The target was a chemotaxis protein CheY homolog from Simkania.

Target sequence: MVLAASPSSNRILYTDDTEFYRISVSAMLTKLGYTVLSVESAKRALEIIAKDQNFFSYLTDYHMPEMNGASLIRKLQESGINGDFVLHTSDSYDDIAEVIDSLKIRYLQKPATREQFIQLYGRVNQ

Starting minibinder sequence: GISEREAKFLEIALQHYEMLKDAREEMKNNKGERIELARLLFRAMEKYLEKERERLFRREEEQ

Co-folded model of the target and the binder:
């Protein structure tokens, strides 16, 4: 008997110190079929990732107190975490291009529409 | 007239109001707590916009 395959990861870890964004983006990504774990700081994200690295994507704000999103991503990459990393920031691409290129990550400007998130991630099949 | 930075902040606020509306539509399935969720989301938006306003005017002072 063949056991049913485990579902592919559809979990997104979303790090953002701004409550409005945590609520709004999580609601929208959940509608697209993702399971979203949102946290308010890079420190909290690191605590979770130390125990669980099964995420489809790591989405993070750039401007956060104490440790910004680029530093968070760099630390994850240096720890050997493979995955999709996306900076979600109000900065224009021109202002952040060096960070995006040096880390070899993806970028989504705030605010983003549902269609922009679909273009970025797609819908989860149901 | 309004200053260039005030006009930019107003545009940011309008963009986020549209995001607020979209987020509220995505939450409509929780009918019994809709009013409380709307208040929470609005307060969160105000807090974010105040932070964004401070960022914009800090740039002005650095010039």
């Amino acid at each position: 008997m063949v056991l049913a395959a485990s579902p592919s990861s559809n979990r997104i870890l979303y790090t953002d110190d701004t409550e409005f964004y945590r609520i709004s983006v999580s609601a929208m990504l959940t509608k697209l079929g993702y399971t979203v774990l949102s946290v308010e700081s890079a420190k909290r994200a690191l605590e979770i990732i130390a125990k669980d690295q099964n995420f489809f994507s790591y989405l993070t704000d750039y401007h956060m107190p104490e440790m910004n999103g680029a530093s968070l991503i760099r630390k994850l990459q240096e720890s050997g975490i493979n995955g999709d990393f996306v900076l979600h920031t109000s900065d224009s691409y021109d202002d952040i291009a060096e960070v995006i290129d040096s880390l070899k990550i993806r970028y989504l400007q705030k605010p983003a529409t549902r269609e922009q998130f679909i273009q970025l991630y797609g819908r989860v099949n149901q | 007239g309004i200053s260039e930075r005030e006009a930019k902040f107003l545009e940011i606020a309008l963009q986020h109001y549209e995001m607020l509306k979209d987020a509220r539509e995505e939450m409509k399935n929780n009918k019994g707590e809709r009013i409380e969720l709307a208040r929470l989301l609005f307060r969160a938006m105000e807090k974010y916009l105040e932070k964004e306003r401070e960022r914009l005017f800090r740039r002005e002072e650095e010039q």

Every structure and binding outcome described here came from computational prediction, and none was measured.

With p.His16Trp, p.Met19Trp and p.Arg55Leu, the binder was predicted to rank below the starting design. His16, in its first helix, had rested against target Phe20, Tyr21 and Pro111 and hydrogen-bonded to Tyr21, while Met19 had also touched that aromatic pair. Arg55 had only grazed the target. The mutant could not be placed reliably, perhaps because the tryptophans crowded this patch.

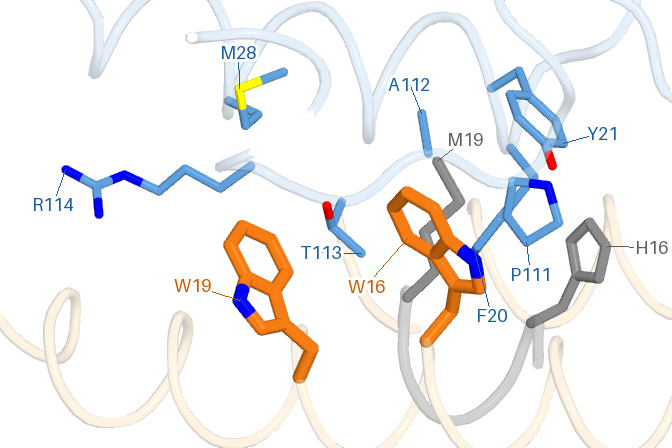
Replacements p.Met19Trp and p.His16Trp are laid onto the earlier design's pose near target Phe20, Tyr21 and Pro111, with old side chains gray, new ones orange and target residues blue. Throughout, dashed lines are the polar contacts of just the one model drawn; only those that persist from model to model count as bonds in the text.

For the mutant carrying p.Ala44Asp, p.Arg55Met and p.Arg59Tyr, predicted affinity decreased. Ala44, in the second helix, had sat against target Glu19 and Phe20, whereas the arginines made little or no contact. No dependable complex emerged. A carboxylate between an acid and an aromatic ring was a plausible liability.

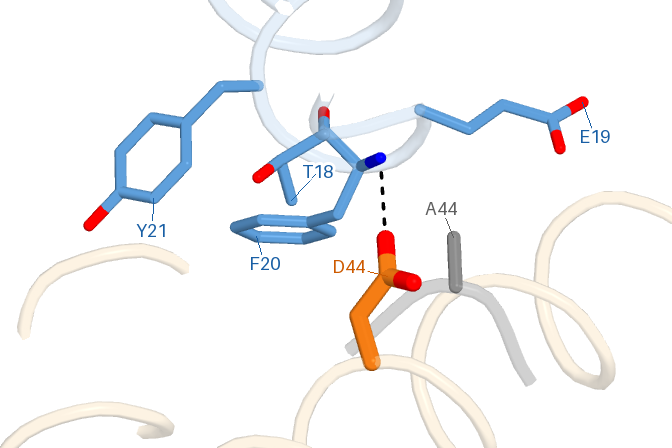
Replacement p.Ala44Asp is shown with target Thr18, Glu19, Phe20 and Tyr21.

Introducing p.Gln15Ala, p.Glu18Leu, p.Met45Leu and p.Tyr48Phe gave an improvement in predicted binding. Leu45 kept methionine's contact with target Phe20, and Phe48 stayed on target Tyr21 but left Thr18. Ala15 only brushed target Pro111, and position 18 remained off the interface. The contacts did not explain the gain, but this mutant became the working design.

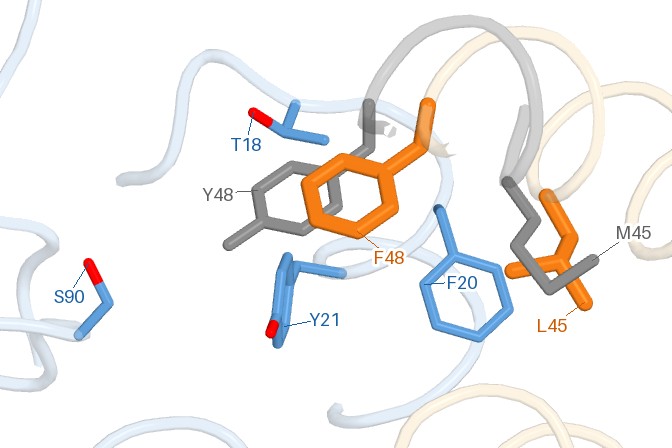
Replacements p.Tyr48Phe and p.Met45Leu are shown with target Thr18, Phe20 and Tyr21.

Putting p.Ser3Ala, p.Leu18Gly, p.Leu40Arg and p.Leu56Ile into the binder lowered its predicted affinity. Arg40 preserved leucine's contact with target Ile23 and added a salt bridge to target Glu19, but binder Leu20 lost target Phe20. The other replacements lay outside the interface, where Gly18 may have loosened the first helix.

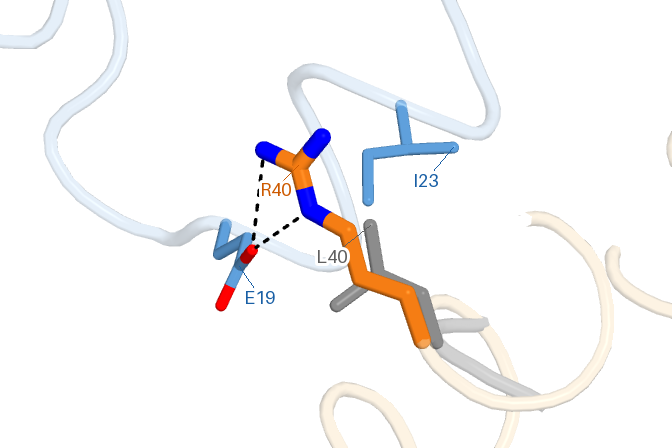
Replacement p.Leu40Arg is shown with target Glu19 and Ile23.

With p.Met19Asn, p.Glu26Lys and p.Leu45Phe, the binder likely ranked far below the working design, and its position was uncertain. Met19 had covered target Phe20, Tyr21 and Pro111, a largely nonpolar surface that probably suited asparagine poorly. Leu45 had also touched target Phe20. Glu26 had formed a salt bridge with target Arg114 beside Lys31, where lysine would face like charges.

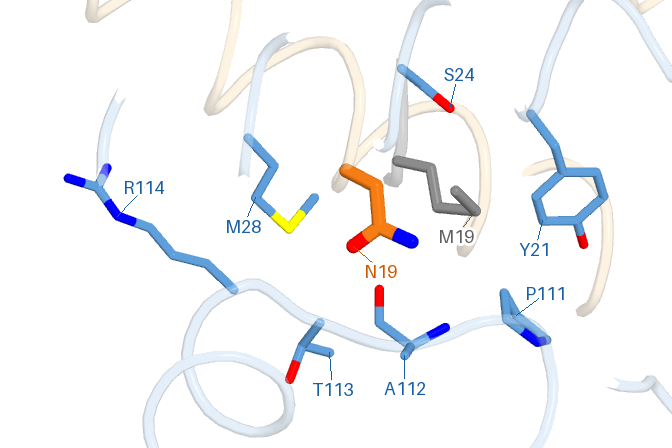
Replacement p.Met19Asn is laid onto the earlier design's pose near target Tyr21, Ser24 and Pro111.

The mutant with p.His16Met, p.Met19Phe, p.Glu26Trp and p.Leu41Trp showed sharply decreased predicted affinity. It gave up the side chains that hydrogen-bonded to target Tyr21 and paired with target Arg114, and it enlarged residues 19 and 41, both neighbors of target Phe20. Crowding may have contributed, but no trustworthy structure was available to show it.

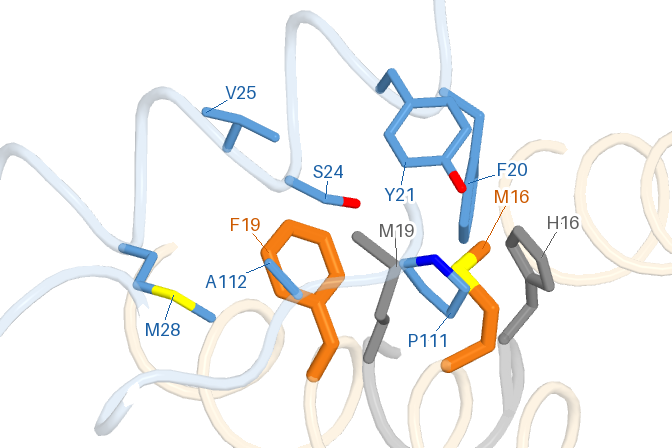
Replacements p.Met19Phe and p.His16Met are shown with target Phe20, Tyr21 and Pro111.

Combining p.His16Leu, p.Met19Lys and p.Glu61Arg brought a steep decline in predicted binding, with no reliable binding mode. Leucine could not reproduce histidine's hydrogen bond to target Tyr21, and lysine brought charge where methionine had met target rings. Either could have mattered more than position 61, which had been clear of the target.

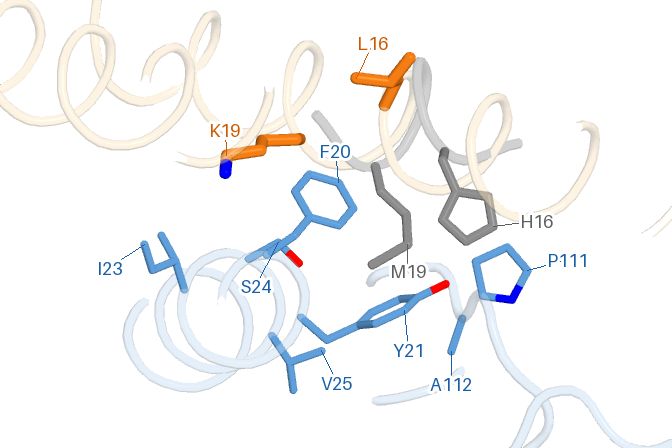
Replacements p.Met19Lys and p.His16Leu are shown with target Phe20, Tyr21 and Pro111.

Introducing p.Glu26Asp, p.Leu41Ile, p.Ala44Leu and p.Leu45Val lowered the binder's modelled affinity. The shorter Asp26 lost its target contacts, and Ile41 lost target Ile23. Leu44 and Val45 kept their partners, but the binder shifted, possibly to accommodate the larger residue 44. Its His16 and Leu20 left target Phe20, and its Met19 left Tyr21. New contacts, including a salt bridge from binder Lys8 to target Asp95, apparently did not compensate.

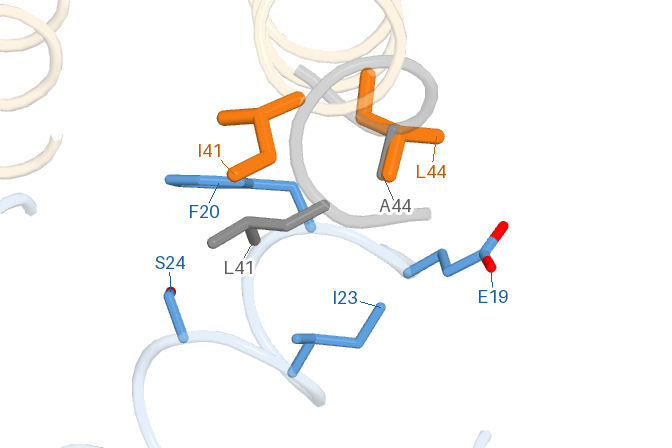
Replacements p.Ala44Leu and p.Leu41Ile are shown with target Glu19, Phe20 and Ile23.

With p.Met19Val, p.Ala44Met and p.Lys47Ser, the binder was expected to rank far below the working design. Valine shortened a side chain on the target's aromatic patch, methionine lengthened one against target Glu19 and Phe20, and Lys47 had scarcely reached the target. The complex was unresolved, though the result fitted a shortage of room at position 44.

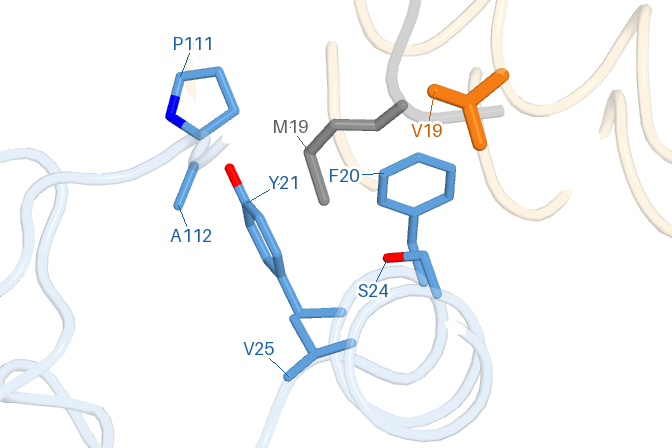
Replacement p.Met19Val is shown with target Phe20, Tyr21 and Pro111.

For p.Ser3Ala, p.His16Thr, p.Leu20Phe and p.Leu40Lys together, computed affinity decreased. Binder Leu20 and Leu40 had touched target Phe20 and Ile23, respectively, while Ser3 had no partner. The new arrangement was uncertain, but threonine was probably too short to replace histidine against target Tyr21.

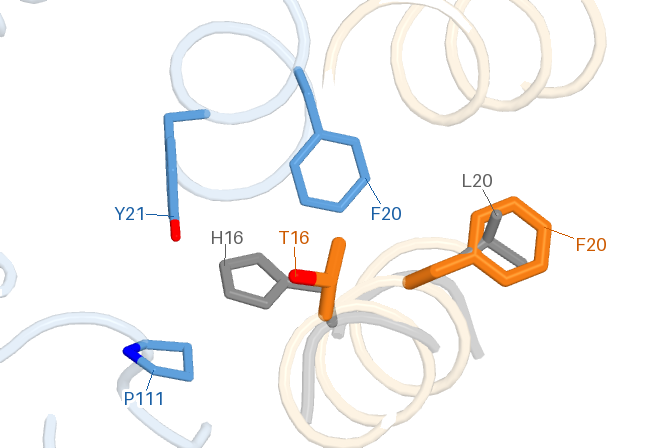
Replacements p.His16Thr and p.Leu20Phe are shown with target Phe20, Tyr21 and Pro111.

Making p.Lys8Glu, p.Met19Leu and p.Leu40Lys produced a decline in predicted binding. Leu19 kept target Phe20 and Tyr21 but traded Pro111 for Ser24 and Met28. Lys40 stayed on target Ile23 and formed a salt bridge with target Glu19, while position 8 remained out of contact. These seemingly favorable contacts left the decline unexplained.

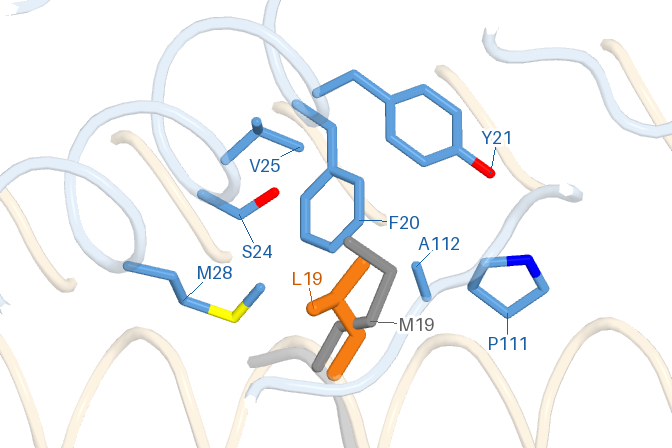
Replacement p.Met19Leu is shown with target Phe20, Tyr21, Ser24, Met28 and Pro111.

Introducing p.Leu40Lys, p.Leu45Val and p.Phe48Tyr left predicted affinity about the same. Val45 held target Phe20 and Tyr48 regained target Thr18, but the binder moved and position 40 lost contact. Its first helix gave up some packing on target Phe20 and Tyr21, perhaps offset by salt bridges from binder Lys8 and Lys51 to target Asp95 and Asp17. The working design was retained.

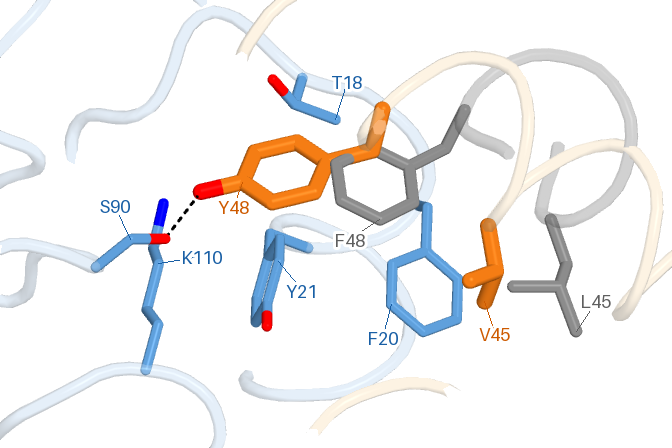
Replacements p.Phe48Tyr and p.Leu45Val are shown with target Thr18, Phe20 and Tyr21.

With p.Leu20Tyr, p.Ala23Phe, p.Glu26Ala and p.Leu45Met, the binder likely ranked below the working design. Phe23 met target Ile23 and Ala27 instead of Ser24, and Met45 stayed on target Phe20. Tyr20 hardly reached that ring, and Ala26 only skimmed target Lys31. The bulky Phe23 may have held the first helix away from the target.

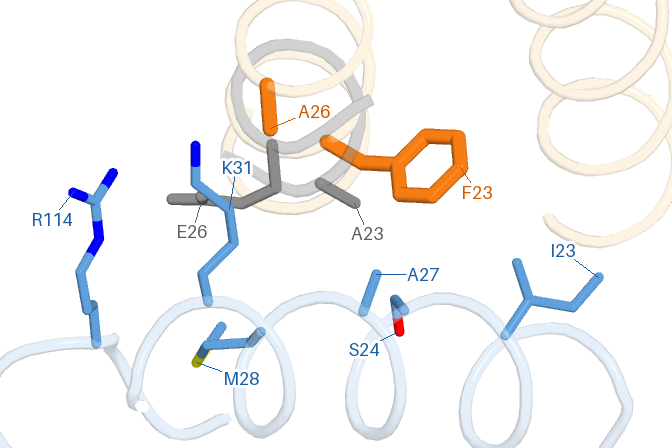
Replacements p.Glu26Ala and p.Ala23Phe are shown with target Ile23, Ser24, Ala27 and Lys31.

The mutant bearing p.Asp22Gln, p.Glu26Ala and p.Glu50Ala showed greatly increased predicted affinity and became the working design. Asp22 had been marginal, whereas Gln22 lay against target Thr113 and hydrogen-bonded to the backbone of Arg114. Ala26 gave up the salt bridge but nestled against target Ala27, Met28 and Lys31. Position 50 made no contact, and binder Met19 left target Pro111. Glutamine's reach and alanine's close fit plausibly worked together, although neither was tested alone.

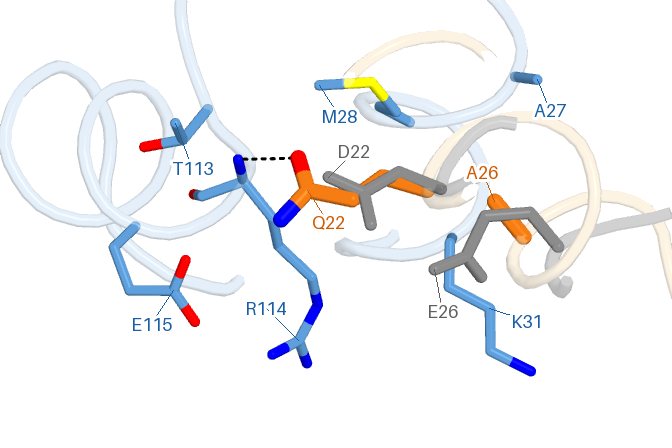
Replacements p.Glu26Ala and p.Asp22Gln are shown with target Ala27, Met28, Lys31, Thr113 and Arg114.

Adding p.His16Thr, p.Arg39Glu and p.Leu40Lys brought a large decline in predicted binding. Thr16 kept target Phe20 but lost Pro111 and the hydrogen bond to Tyr21. Lys40 touched target Ile23 without a salt bridge, and position 39 stayed off the interface. Losing histidine seemed the likeliest cause, even though binder Ala15 and Met19 picked up target Pro111.

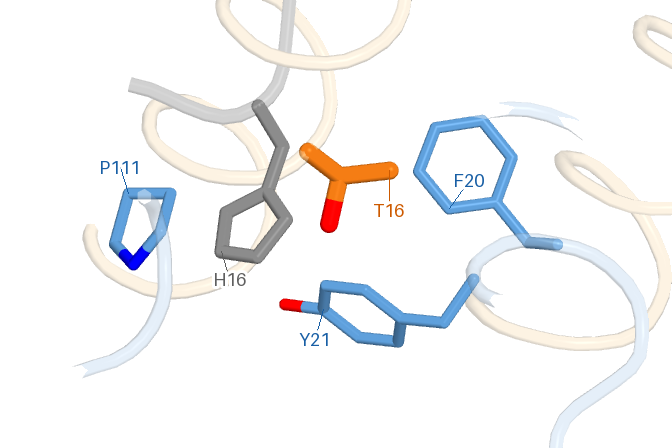
Replacement p.His16Thr is shown with target Phe20, Tyr21 and Pro111.

Introducing p.Gln22Tyr, p.Lys28Met, p.Leu41Val and p.Leu45Phe lowered the binder's expected affinity. Tyr22 lay on target Met28, giving up Thr113 and the backbone hydrogen bond, and the shorter Val41 lost target Ser24. Phe45 remained on target Phe20, while binder position 28 lost only a faint contact. The changes at 22 and 41 offered the clearest explanation.

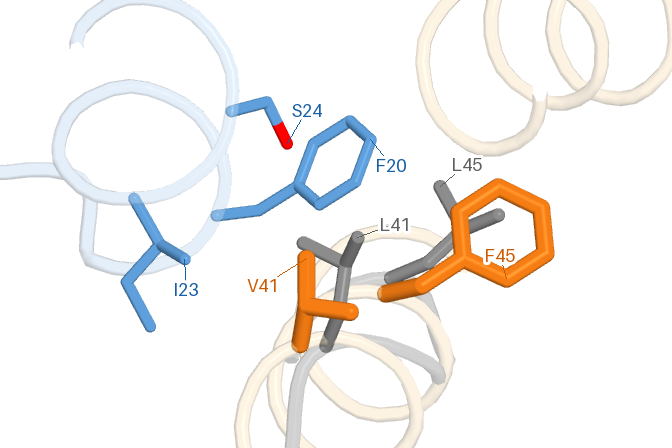
Replacements p.Leu41Val and p.Leu45Phe are shown with target Phe20, Ile23 and Ser24.

With p.Leu18Phe, p.Gln22His and p.Ala26Val, the binder was predicted to rank far below the working design, and no convincing complex formed. Leu18 had no target partner. Histidine may have missed glutamine's bond to the target backbone, and branched valine may have fitted poorly against target Ala27, Met28 and Lys31.

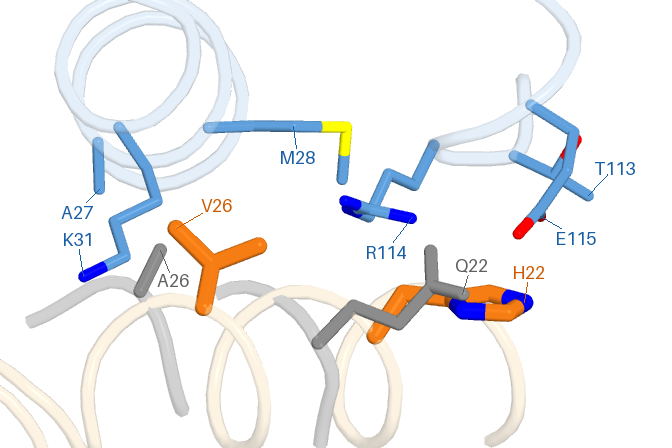
Replacements p.Gln22His and p.Ala26Val are shown with target Ala27, Met28, Lys31, Thr113 and Arg114.

For the mutant with p.Ala23Met, p.Ala26Lys and p.Leu41Ala, modelled affinity decreased sharply. Met23 reached beyond target Ser24 to Ile23 and Ala27, but binder Met27 lost its contact. Lys26 put positive charge beside target Arg114, and Ala41 largely withdrew from target Phe20 and Ile23. Repulsion and lost hydrophobic packing probably both contributed.

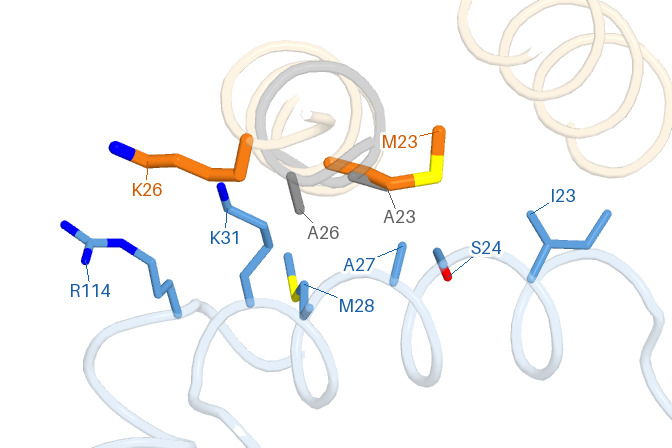
Replacements p.Ala26Lys and p.Ala23Met are shown with target Ile23, Ser24, Ala27, Lys31 and Arg114.

Introducing p.Met19Val, p.Leu20Phe and p.Leu40Lys gave an improvement in predicted binding, and the mutant was carried forward. Val19 kept target Phe20 and exchanged Tyr21 for Pro111, while the binder's new Phe20 took leucine's place against the target's Phe20. Lys40 held target Ile23 and formed a salt bridge with Glu19. Binder Gln22 also gained packing on target Arg114 and a hydrogen bond to Glu115. Each replacement had appeared in a poorer mutant, so the benefit seemed to depend on context, including retention of binder His16 and Ala44.

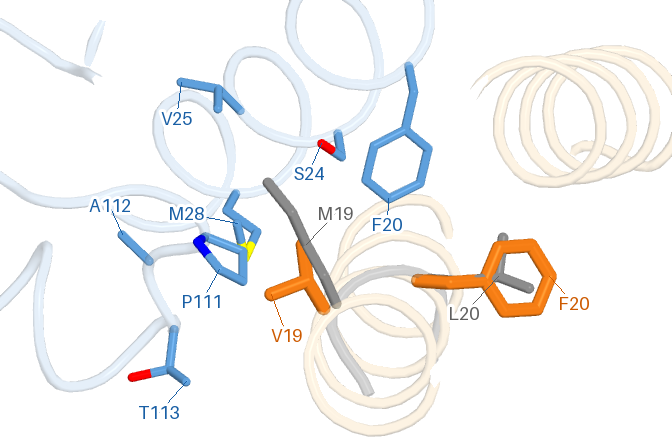
Replacements p.Met19Val and p.Leu20Phe are shown with target Phe20, Ser24 and Pro111.

That mutant was the best overall, with a confidently modelled interface and predicted binding far better than that of the starting design.

Final sequence: GISEREAKFLEIALAHYLVFKQAREAMKNNKGERIELARKLFRALEKFLAKERERLFRREEEQ

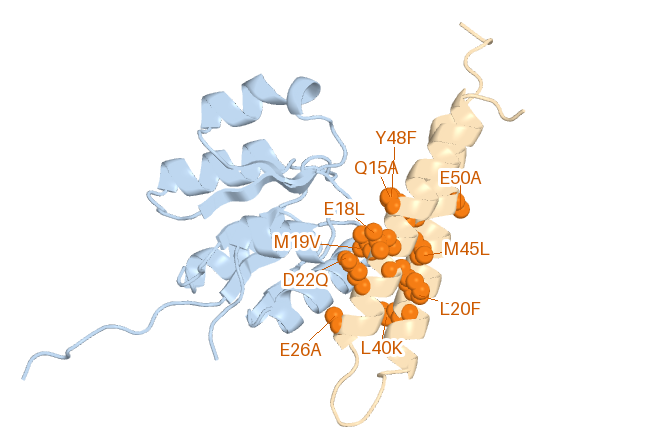
The whole final complex is shown with the target pale blue, the binder pale orange and side chains that differ from the start as orange spheres.

Although the replacements were always tested in groups, the predictions favored a nonpolar surround for target Phe20, supplied by binder Val19, Phe20, Leu41, Ala44 and Leu45, with Phe48 against target Tyr21. They favored histidine at binder position 16 for its hydrogen bond to Tyr21, and glutamine at 22 to reach target Thr113, Arg114 and Glu115. Alanine suited binder positions 23, 26 and 44, close against the target helix, while lysine at 40 could pair with target Glu19 but did not ensure a gain. The predictions argued against replacing binder His16 or Gln22, enlarging those alanines or shortening Leu41, and against large aromatic, polar or charged residues at 19 and positive charge at 26.